# Mutating a nanobody against a two-component response regulator

The target was a two-component system response regulator from unclassified Deltaproteobacteria, possibly a single domain of it: MSKIIIYDADRIIRMLYEMELSELGYDVICSEDVSRCLEMITEAEPDVVVIDRKIGTIDGIDWFSIIRKHFPSLPLILAAAYHLDGSNRQEEIVDFYASKTADLADLKAKISEALNLRR

Starting nanobody (numbered sequentially along the chain): QVQLVESGGGLVQAGGSLRLSCAASGATSGLLLMTWFRQAPGKEREFVAAVTWSRGRTTYLPSVKGRFTISRDNAKNTVYLQMSSLKPEDTAVYYCGGLFFDSSSFGDFMDYWGQGTQVTVSS

Predicted structure:
């Protein structure tokens, strides 16, 4: 069973992610506390990490870069409401960008693509 | 714009039942999730139940599981909370919440909330 960690500050969005992605057969762990991401990733050994853009840079800390440094092979997905232009450093660090869409279609597609990278 | 209007609250004796309704109106396309939260005096707002709009998956606060049932009527854009075996500790203002995908500006998720309906359970 593929394991996914998702960081998002919004409780209702985390609830939606858990309900929708668990139905697809994923083992989903959602958290609002990205500051413990290194501990959580080490303990859970996820196959994919999804990070909402806002939480990924909270307090001026670039958590995308920190995770990439400590877990170079771990697929990372940046989730955001809109796609910024190609000058965004976080989009250059992660493996995939997932836009927020109705029914979560783009996120589901990017998770599937990210899991293929692990093969 | 989306408006959520709750109804069905009232006074009931312990052991009794109530059915809450929440009707969504306005620009209701993009509905993803409907929720019930409650807030007792002096306490923070507490999650009660949720249902996903497309697939009808449900989740509950552990202390109400087996006593409360959330359901939806997609044709009426309405969610219900059937409450049974009510206890005095269920006394609270119950709020309906909705998470919508707004495809207009930026394409983001939007939360909407009703004004709440009072449920009072007497011992």
């Amino acid at each position: 069973m593929s394991k996914i960690i998702i960081y998002d500050a919004d409780r209702i969005i985390r609830m939606l992610y858990e309900m929708e992605l668990s139905e697809l057969g994923y083992d989903v762990i959602c958290s609002e506390d990205v500051s413990r991401c290194l501990e959580m990733i080490t303990e859970a050994e996820p196959d994919v990490v999804v990070i909402d853009r806002k939480i990924g840079t909270i307090d001026g800390i670039d958590w995308f870069s920190i995770i990439r440094k400590h877990f170079p092979s771990l697929p990372l997905i940046l989730a955001a409401a809109y796609h910024l232009d190609g000058s965004n450093r976080q989009e250059e660090i992660v493996d995939f960008y997932a836009s927020k869409t109705a029914d979560l279609a783009d996120l589901k597609a990017k998770i599937s693509e990210a899991l293929n990278l692990r093969r | 714009q989306v408006q959520l209007v709750e109804s069905g609250g009232g006074l009931v004796q312990a052991g009794g039942s109530l059915r809450l309704s929440c009707a969504a109106s306005g620009a209701t396309s993009g509905l993803l999730l409907m929720t019930w939260f409650r807030q007792a005096p002096g306490k923070e707002r507490e999650f009660v139940a949720a249902v996903t709009w497309s697939r009808g998956r449900t989740t509950y606060l552990p202390s109400v599981k087996g006593r409360f049932t959330i359901s939806r009527d997609n044709a009426k854009n309405t969610v219900y909370l059937q409450m049974s075996s009510l206890k005095p500790e269920d006394t609270a203002v119950y709020y309906c919440g909705g998470l919508f995908f707004d495809s207009s500006s930026f394409g983001d998720f939007m939360d909407y909330w009703g004004q709440g309906t009072q449920v009072t359970v007497s011992s």

Nobody measured binding here; all structures and outcomes came from computational prediction.

## Contacts from the three CDR loops

Trial 1 combined Gly30→Asn in CDR1 with Phe106→Gly in CDR3. Gly30 had no consistent contact, while Phe106 lay against the target's Tyr82. As a result of the pair, predicted affinity increased, and the double mutant became the parent, the design on which further mutations were made. Asn30 reached the target's Ala102, and Gly106 only grazed its Ala81 and Tyr82. This trial alone could not assign credit to either mutation.

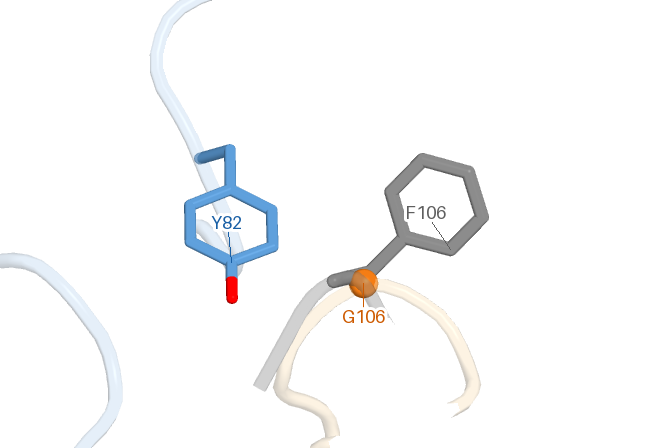
Phe106→Gly beside the target's Tyr82, with the old side chain in gray, the new one in orange and target residues in blue. Here and below, any dashes link polar atoms that lie close in one sampled model; only those that persist from model to model count as bonds in the text.

Trial 2 made Leu33→Met in CDR1, where the leucine rested on the target's Met15, Leu16 and Met19. The mutant was expected to bind about as well as the parent, which was kept. Methionine held on to Met15 and Leu16 and traded Met19 for the target's Ile12. One sizeable hydrophobic side chain apparently covered this patch as well as another.

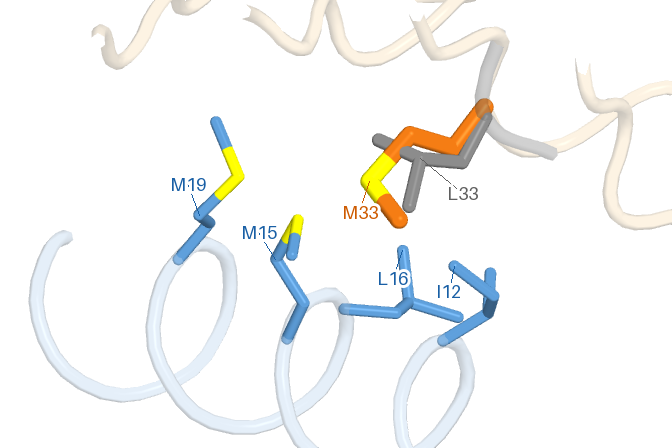
Leu33→Met with the target's Ile12, Met15, Leu16 and Met19.

Trial 3 tested Thr58→Asp in CDR2, at a residue that just brushed the target's Met19. Relative to the parent, the mutant was predicted to bind about the same, and it was not adopted. Aspartate made the same glancing contact, suggesting a position too peripheral for the added charge to matter.

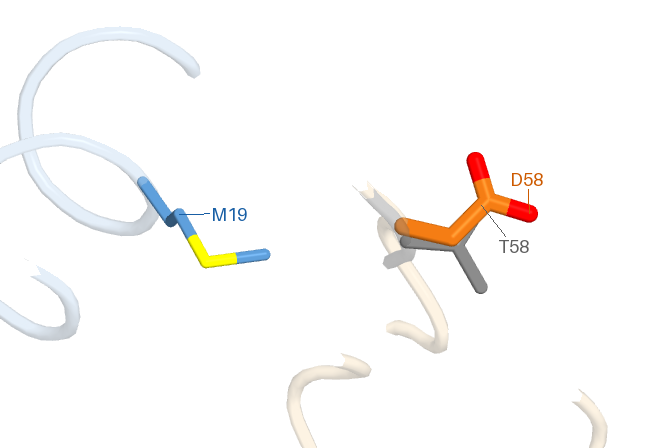
Thr58→Asp near the target's Met19.

Trial 4 was the reversion Gly106→Phe, with Asn30 left in place. The glycine had only skimmed the target's Ala81 and Tyr82. The predicted effect on target engagement was a reduction, so glycine stayed. Phenylalanine regained its contact with Tyr82, but the binder's Asn30 lost the target's Ala102. This isolated a benefit of glycine at 106, perhaps because a flexible loop without the bulky ring let the nanobody settle better.

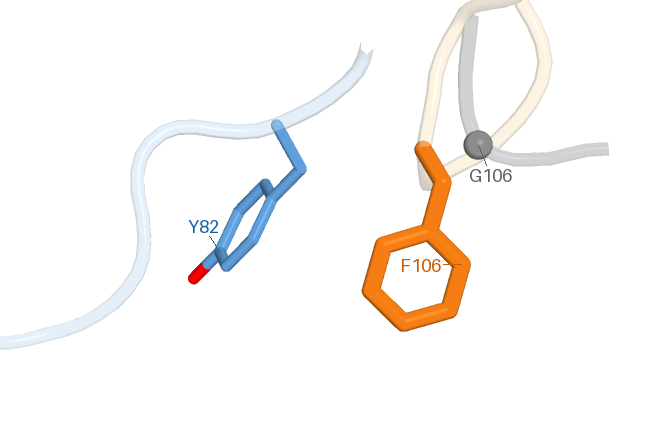
Gly106→Phe beside the target's Tyr82.

Trial 5 made Arg55→Lys in CDR2. The arginine lay against the target's Glu23 and formed a salt bridge with it, but also sat near the like charge of the target's Lys108. With this mutation the modelled complex held as before, and the parent was unchanged. Lysine kept the bridge and was no longer close to Lys108, so either positive side chain seemed adequate.

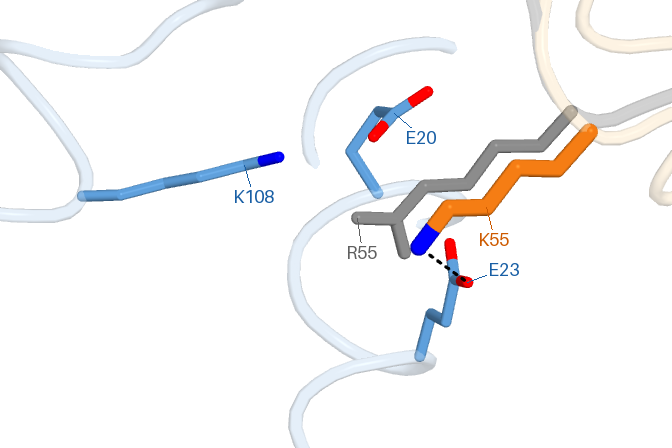
Arg55→Lys with the target's Glu20, Glu23 and Lys108.

## The CDR3 phenylalanines

Trial 6 introduced Phe101→Lys, replacing a ring that rested on the target's loop at Lys100, Thr101 and Ala102. As a result, predicted affinity fell sharply, and the mutation was dropped. The mutant could not be placed on the target with any confidence, leaving no new contacts to interpret. Plausibly, a nonpolar contact had been replaced by a charge that was costly to bury, especially beside the target's Lys100.

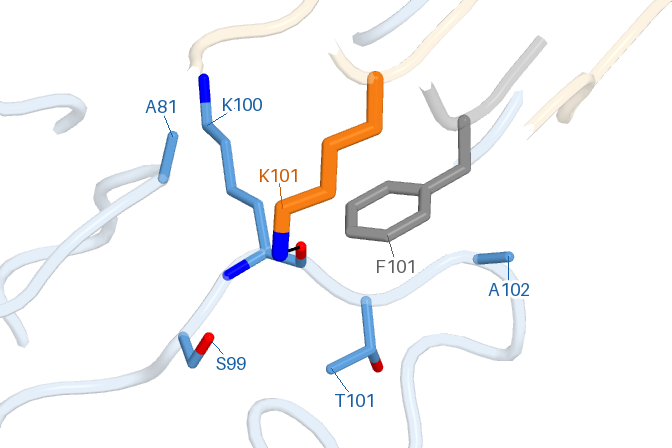
Phe101→Lys with the target's Ala81, Ser99, Lys100, Thr101 and Ala102.

Trial 7 made Phe109→Arg. This ring nestled among the target's Ile13, Tyr17, Lys100 and Leu104. The mutant was expected to bind far less avidly than the parent and was discarded. Again no reliable binding mode emerged. Arginine is large, but its charged tip was probably a poor match for a mostly hydrophobic pocket with a lysine at its edge.

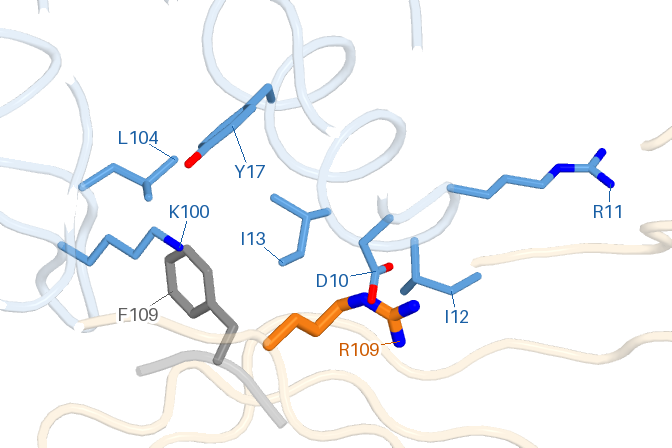
Phe109→Arg, overlaid on the parent's pose, with target residues including Ile13, Tyr17, Lys100 and Leu104.

## CDR2 and the neighboring loops

Trial 8 tested Arg57→Ile in CDR2, where the arginine touched the target's Glu23 and formed a salt bridge with it. Relative to the parent, the mutant was predicted to bind better, and it became the new parent. Isoleucine spread across the target's Met19, Glu20 and Glu23. The binder's Thr52 also gained contact with Glu20, and its Arg55 formed a salt bridge to that glutamate. Broader packing and the new charge pairing seemed to outweigh the lost bridge.

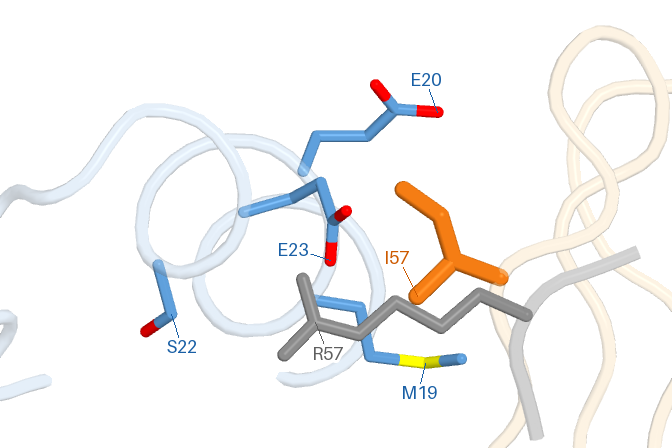
Arg57→Ile with the target's Met19, Glu20, Ser22 and Glu23.

Trial 9 made Leu31→Ile in CDR1, at a residue with no lasting target contact. Predicted engagement improved, and the mutation was carried forward. Isoleucine had no lasting contact either, so the contacts did not explain the gain. The β-branched side chain may have influenced the loop's shape, but that was only a guess.

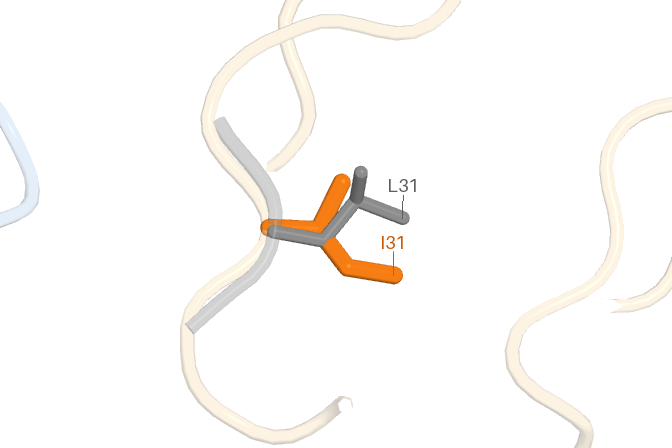
Leu31→Ile, with no target residue close enough to be drawn.

Trial 10 paired Ile57→Ser in CDR2 with Leu99→Phe in CDR3. Ile57 covered the target's Met19, Glu20 and Glu23, and Leu99 sat against its Ile12, Ile13 and Leu16. Owing to the pair, the modelled complex weakened greatly, and neither mutation was kept.

Ser57 hydrogen-bonded to the target's Glu23, and the binder's Arg55 gained a salt bridge there, but the isoleucine's packing was gone. Phe99 retained the target's Ile12 and Ile13 while losing Leu16. Further along CDR3, Asp108 lost the target's Ala81 and Lys100, and Phe109 lost the target's Leu104. The larger ring may have displaced CDR3, though the two mutations were not tested separately.

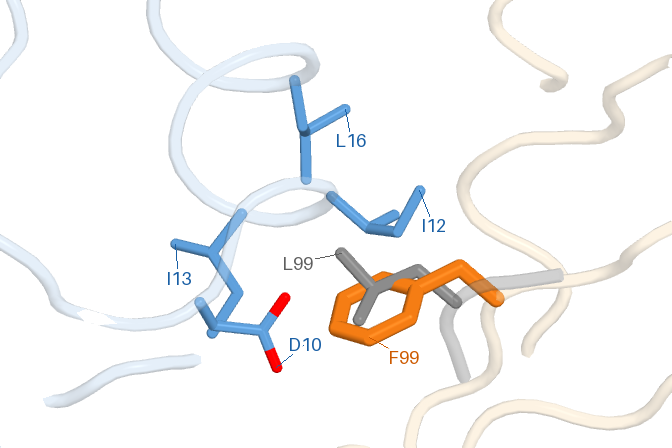
Leu99→Phe with the target's Asp10, Ile12, Ile13 and Leu16.

Trial 11 made Phe101→Leu, at the CDR3 ring lying on the target's Lys100, Thr101 and Ala102. Predicted affinity held after this mutation, and the parent remained in place. Leucine touched the same residues. Taken with the lysine result, this suggested that the site needed a hydrophobic side chain but not necessarily an aromatic one.

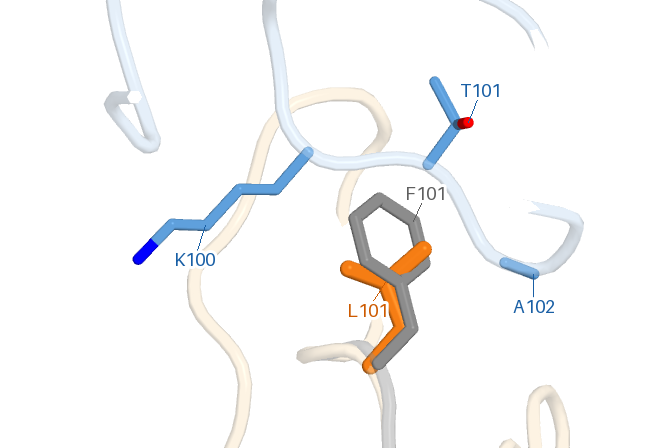
Phe101→Leu with the target's Lys100, Thr101 and Ala102.

Trial 12 tested Ser54→Ala in CDR2, where the serine made only marginal contact with the target's Glu20 and Asp103. The mutant was expected to bind much as the parent did and was not taken forward. Alanine had no persistent contact, so the hydroxyl had apparently contributed little.

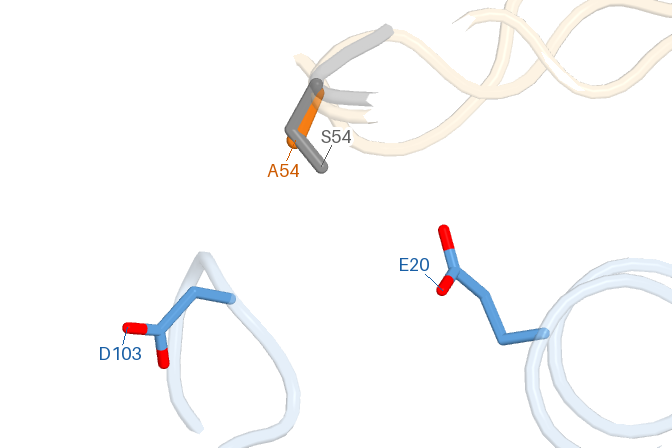
Ser54→Ala near the target's Glu20 and Asp103.

## The far end of CDR3

Trial 13 made Asp108→Leu. The aspartate leaned on the target's Ala81 and formed a salt bridge with its Lys100. Relative to the parent, the mutant was predicted to bind worse, so aspartate was retained. Leucine could not form the bridge and scarcely reached Ala81. With the target's Lys54 also nearby, this spot likely suited a negative charge better than extra hydrophobic surface.

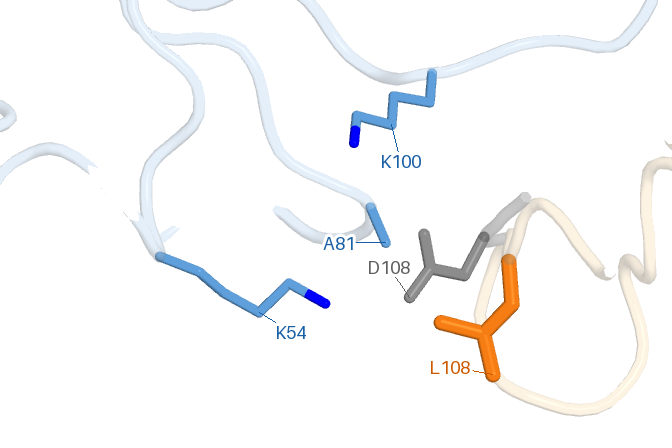
Asp108→Leu with the target's Lys54, Ala81 and Lys100.

Trial 14 introduced Phe109→Ala, removing the ring held among the target's Ile13, Tyr17, Lys100 and Leu104. Predicted engagement was greatly reduced, and the mutation was rejected. No dependable complex could be modelled. Since alanine added no charge, the arginine result was probably about more than electrostatics: the pocket seemed to require something both large and nonpolar.

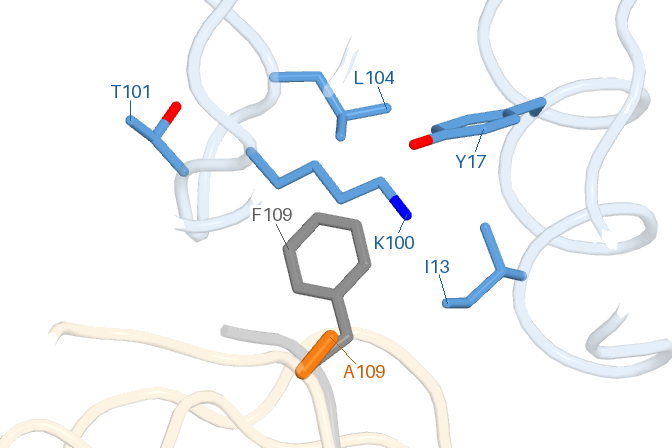
Phe109→Ala with the target's Ile13, Tyr17, Lys100, Thr101 and Leu104.

Trial 15 made Asp111→Gln. The aspartate touched the target's Ile12 and sat close to its Asp10. Owing to this mutation, the modelled complex strengthened, and the mutant became the parent. Glutamine kept the Ile12 contact and hydrogen-bonded to Asp10. The likely explanation was that a neutral hydrogen-bond donor turned repulsion between two carboxylates into an attraction.

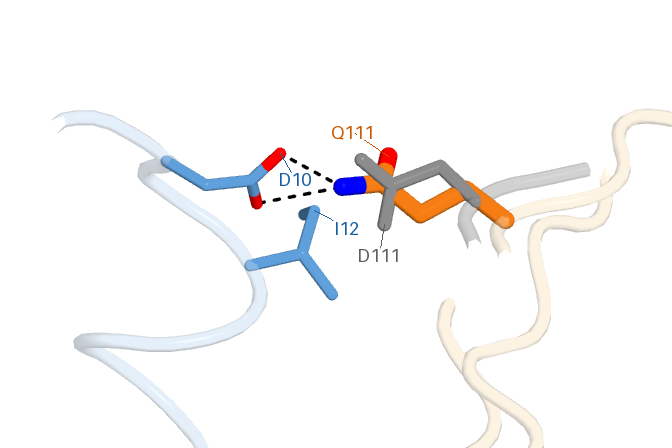
Asp111→Gln with the target's Asp10 and Ile12.

## Around the target's Leu16 and Ala102

Trial 16 tested Leu32→Ala in CDR1, where the leucine contacted the target's Leu16 and Ala102. Predicted affinity stayed about level, and leucine was kept. Alanine still reached both residues. Elsewhere, the binder's Thr52 and Ser54 gained hydrogen bonds to the target's Glu20, Thr52 also met Leu16, and the binder's Phe109 lost the target's Tyr17. A small shift in fit may have compensated for the shorter side chain.

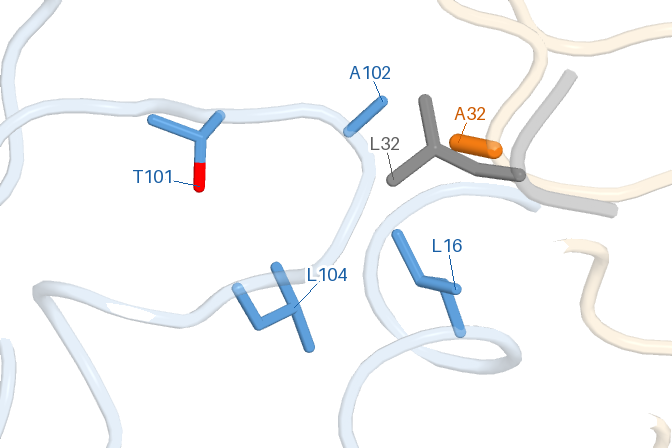
Leu32→Ala with the target's Leu16, Thr101, Ala102 and Leu104.

Trial 17 made Leu33→Thr, at the CDR1 leucine spanning the target's Met15, Leu16 and Met19. The mutant was expected to bind much less avidly than the parent and was set aside. Threonine only grazed the target's Ile12 and Leu16, although the binder's Thr52 gained a hydrogen bond to the target's Glu20. Because methionine had been tolerated, threonine was probably too short and polar to cover this patch.

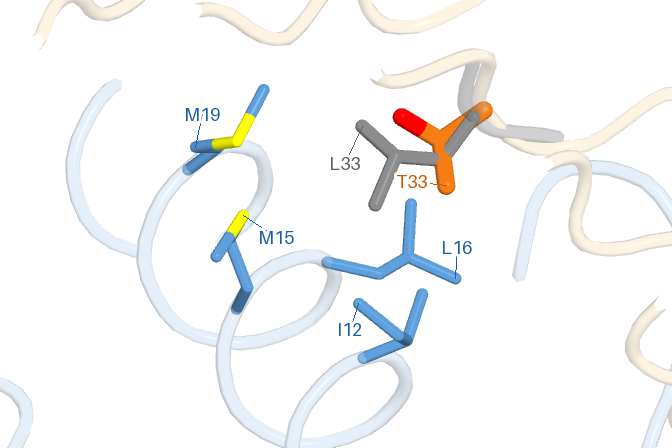
Leu33→Thr with the target's Ile12, Met15, Leu16 and Met19.

Trial 18 repeated Phe101→Leu, now in the parent carrying Gln111. The ring still rested on the target's Lys100, Thr101 and Ala102. Relative to that parent, the mutant was predicted to bind about the same, and phenylalanine stayed. Leucine preserved those contacts, while the binder's Thr52 gained a hydrogen bond to the target's Glu20. That bond had now appeared three times without a predicted gain, making it a poor guide by itself.

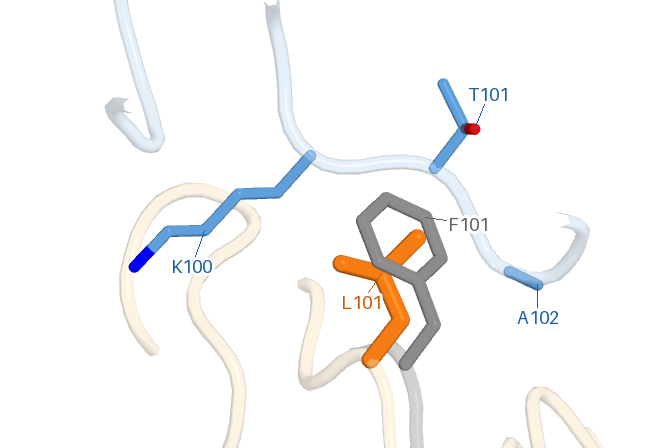
Phe101→Leu in the Gln111 parent, with the target's Lys100, Thr101 and Ala102.

## The whole interface

The best design was the parent from trial 15, carrying Gly30→Asn, Leu31→Ile, Arg57→Ile, Phe106→Gly and Asp111→Gln. It was predicted to bind far better than the starting nanobody, with a confidently modelled interface.

Its sequence: QVQLVESGGGLVQAGGSLRLSCAASGATSNILLMTWFRQAPGKEREFVAAVTWSRGITTYLPSVKGRFTISRDNAKNTVYLQMSSLKPEDTAVYYCGGLFFDSSSGGDFMQYWGQGTQVTVSS

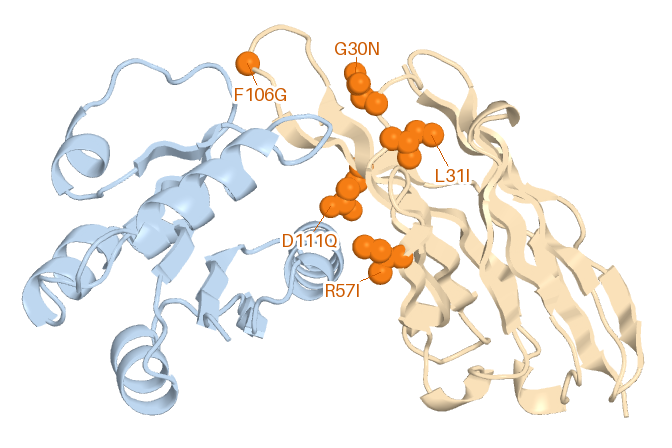
The final complex, with the target in pale blue, the binder in pale orange and the side chains that differ from the start as orange spheres.

The predictions favored hydrophobic coverage of the target's helical face at Ile12, Ile13, Met15, Leu16 and Met19. Binder position 33 needed a substantial nonpolar side chain, leucine or methionine, and isoleucine served better than arginine at 57. The binder's Leu99 and framework residues Phe37 and Phe47 also contacted this face, though none was tested alone. In CDR3, position 109 needed its phenylalanine in the pocket formed by the target's Ile13, Tyr17, Lys100 and Leu104, while 101 accepted phenylalanine or leucine.

Around that core, the predictions favored matched polar groups: the binder's Asp108 bridging the target's Lys54 and Lys100, and a neutral Gln111 facing the target's Asp10. Glycine was preferred at 106, and in the final model the binder's Gly106 and Gly107 formed backbone hydrogen bonds with the target's Tyr82, with Gly106 also reaching its His83. Ile31 helped for unexplained reasons, while binder positions 32, 54, 55 and 58 tolerated the substitutions tried.

The things to avoid, by these predictions, were positive charge at binder positions 101 and 109, small side chains at 33 and 109, a bulky ring at 106, the combination of Ser57 with Phe99, loss of the carboxylate at 108, and a carboxylate at 111 beside the target's Asp10.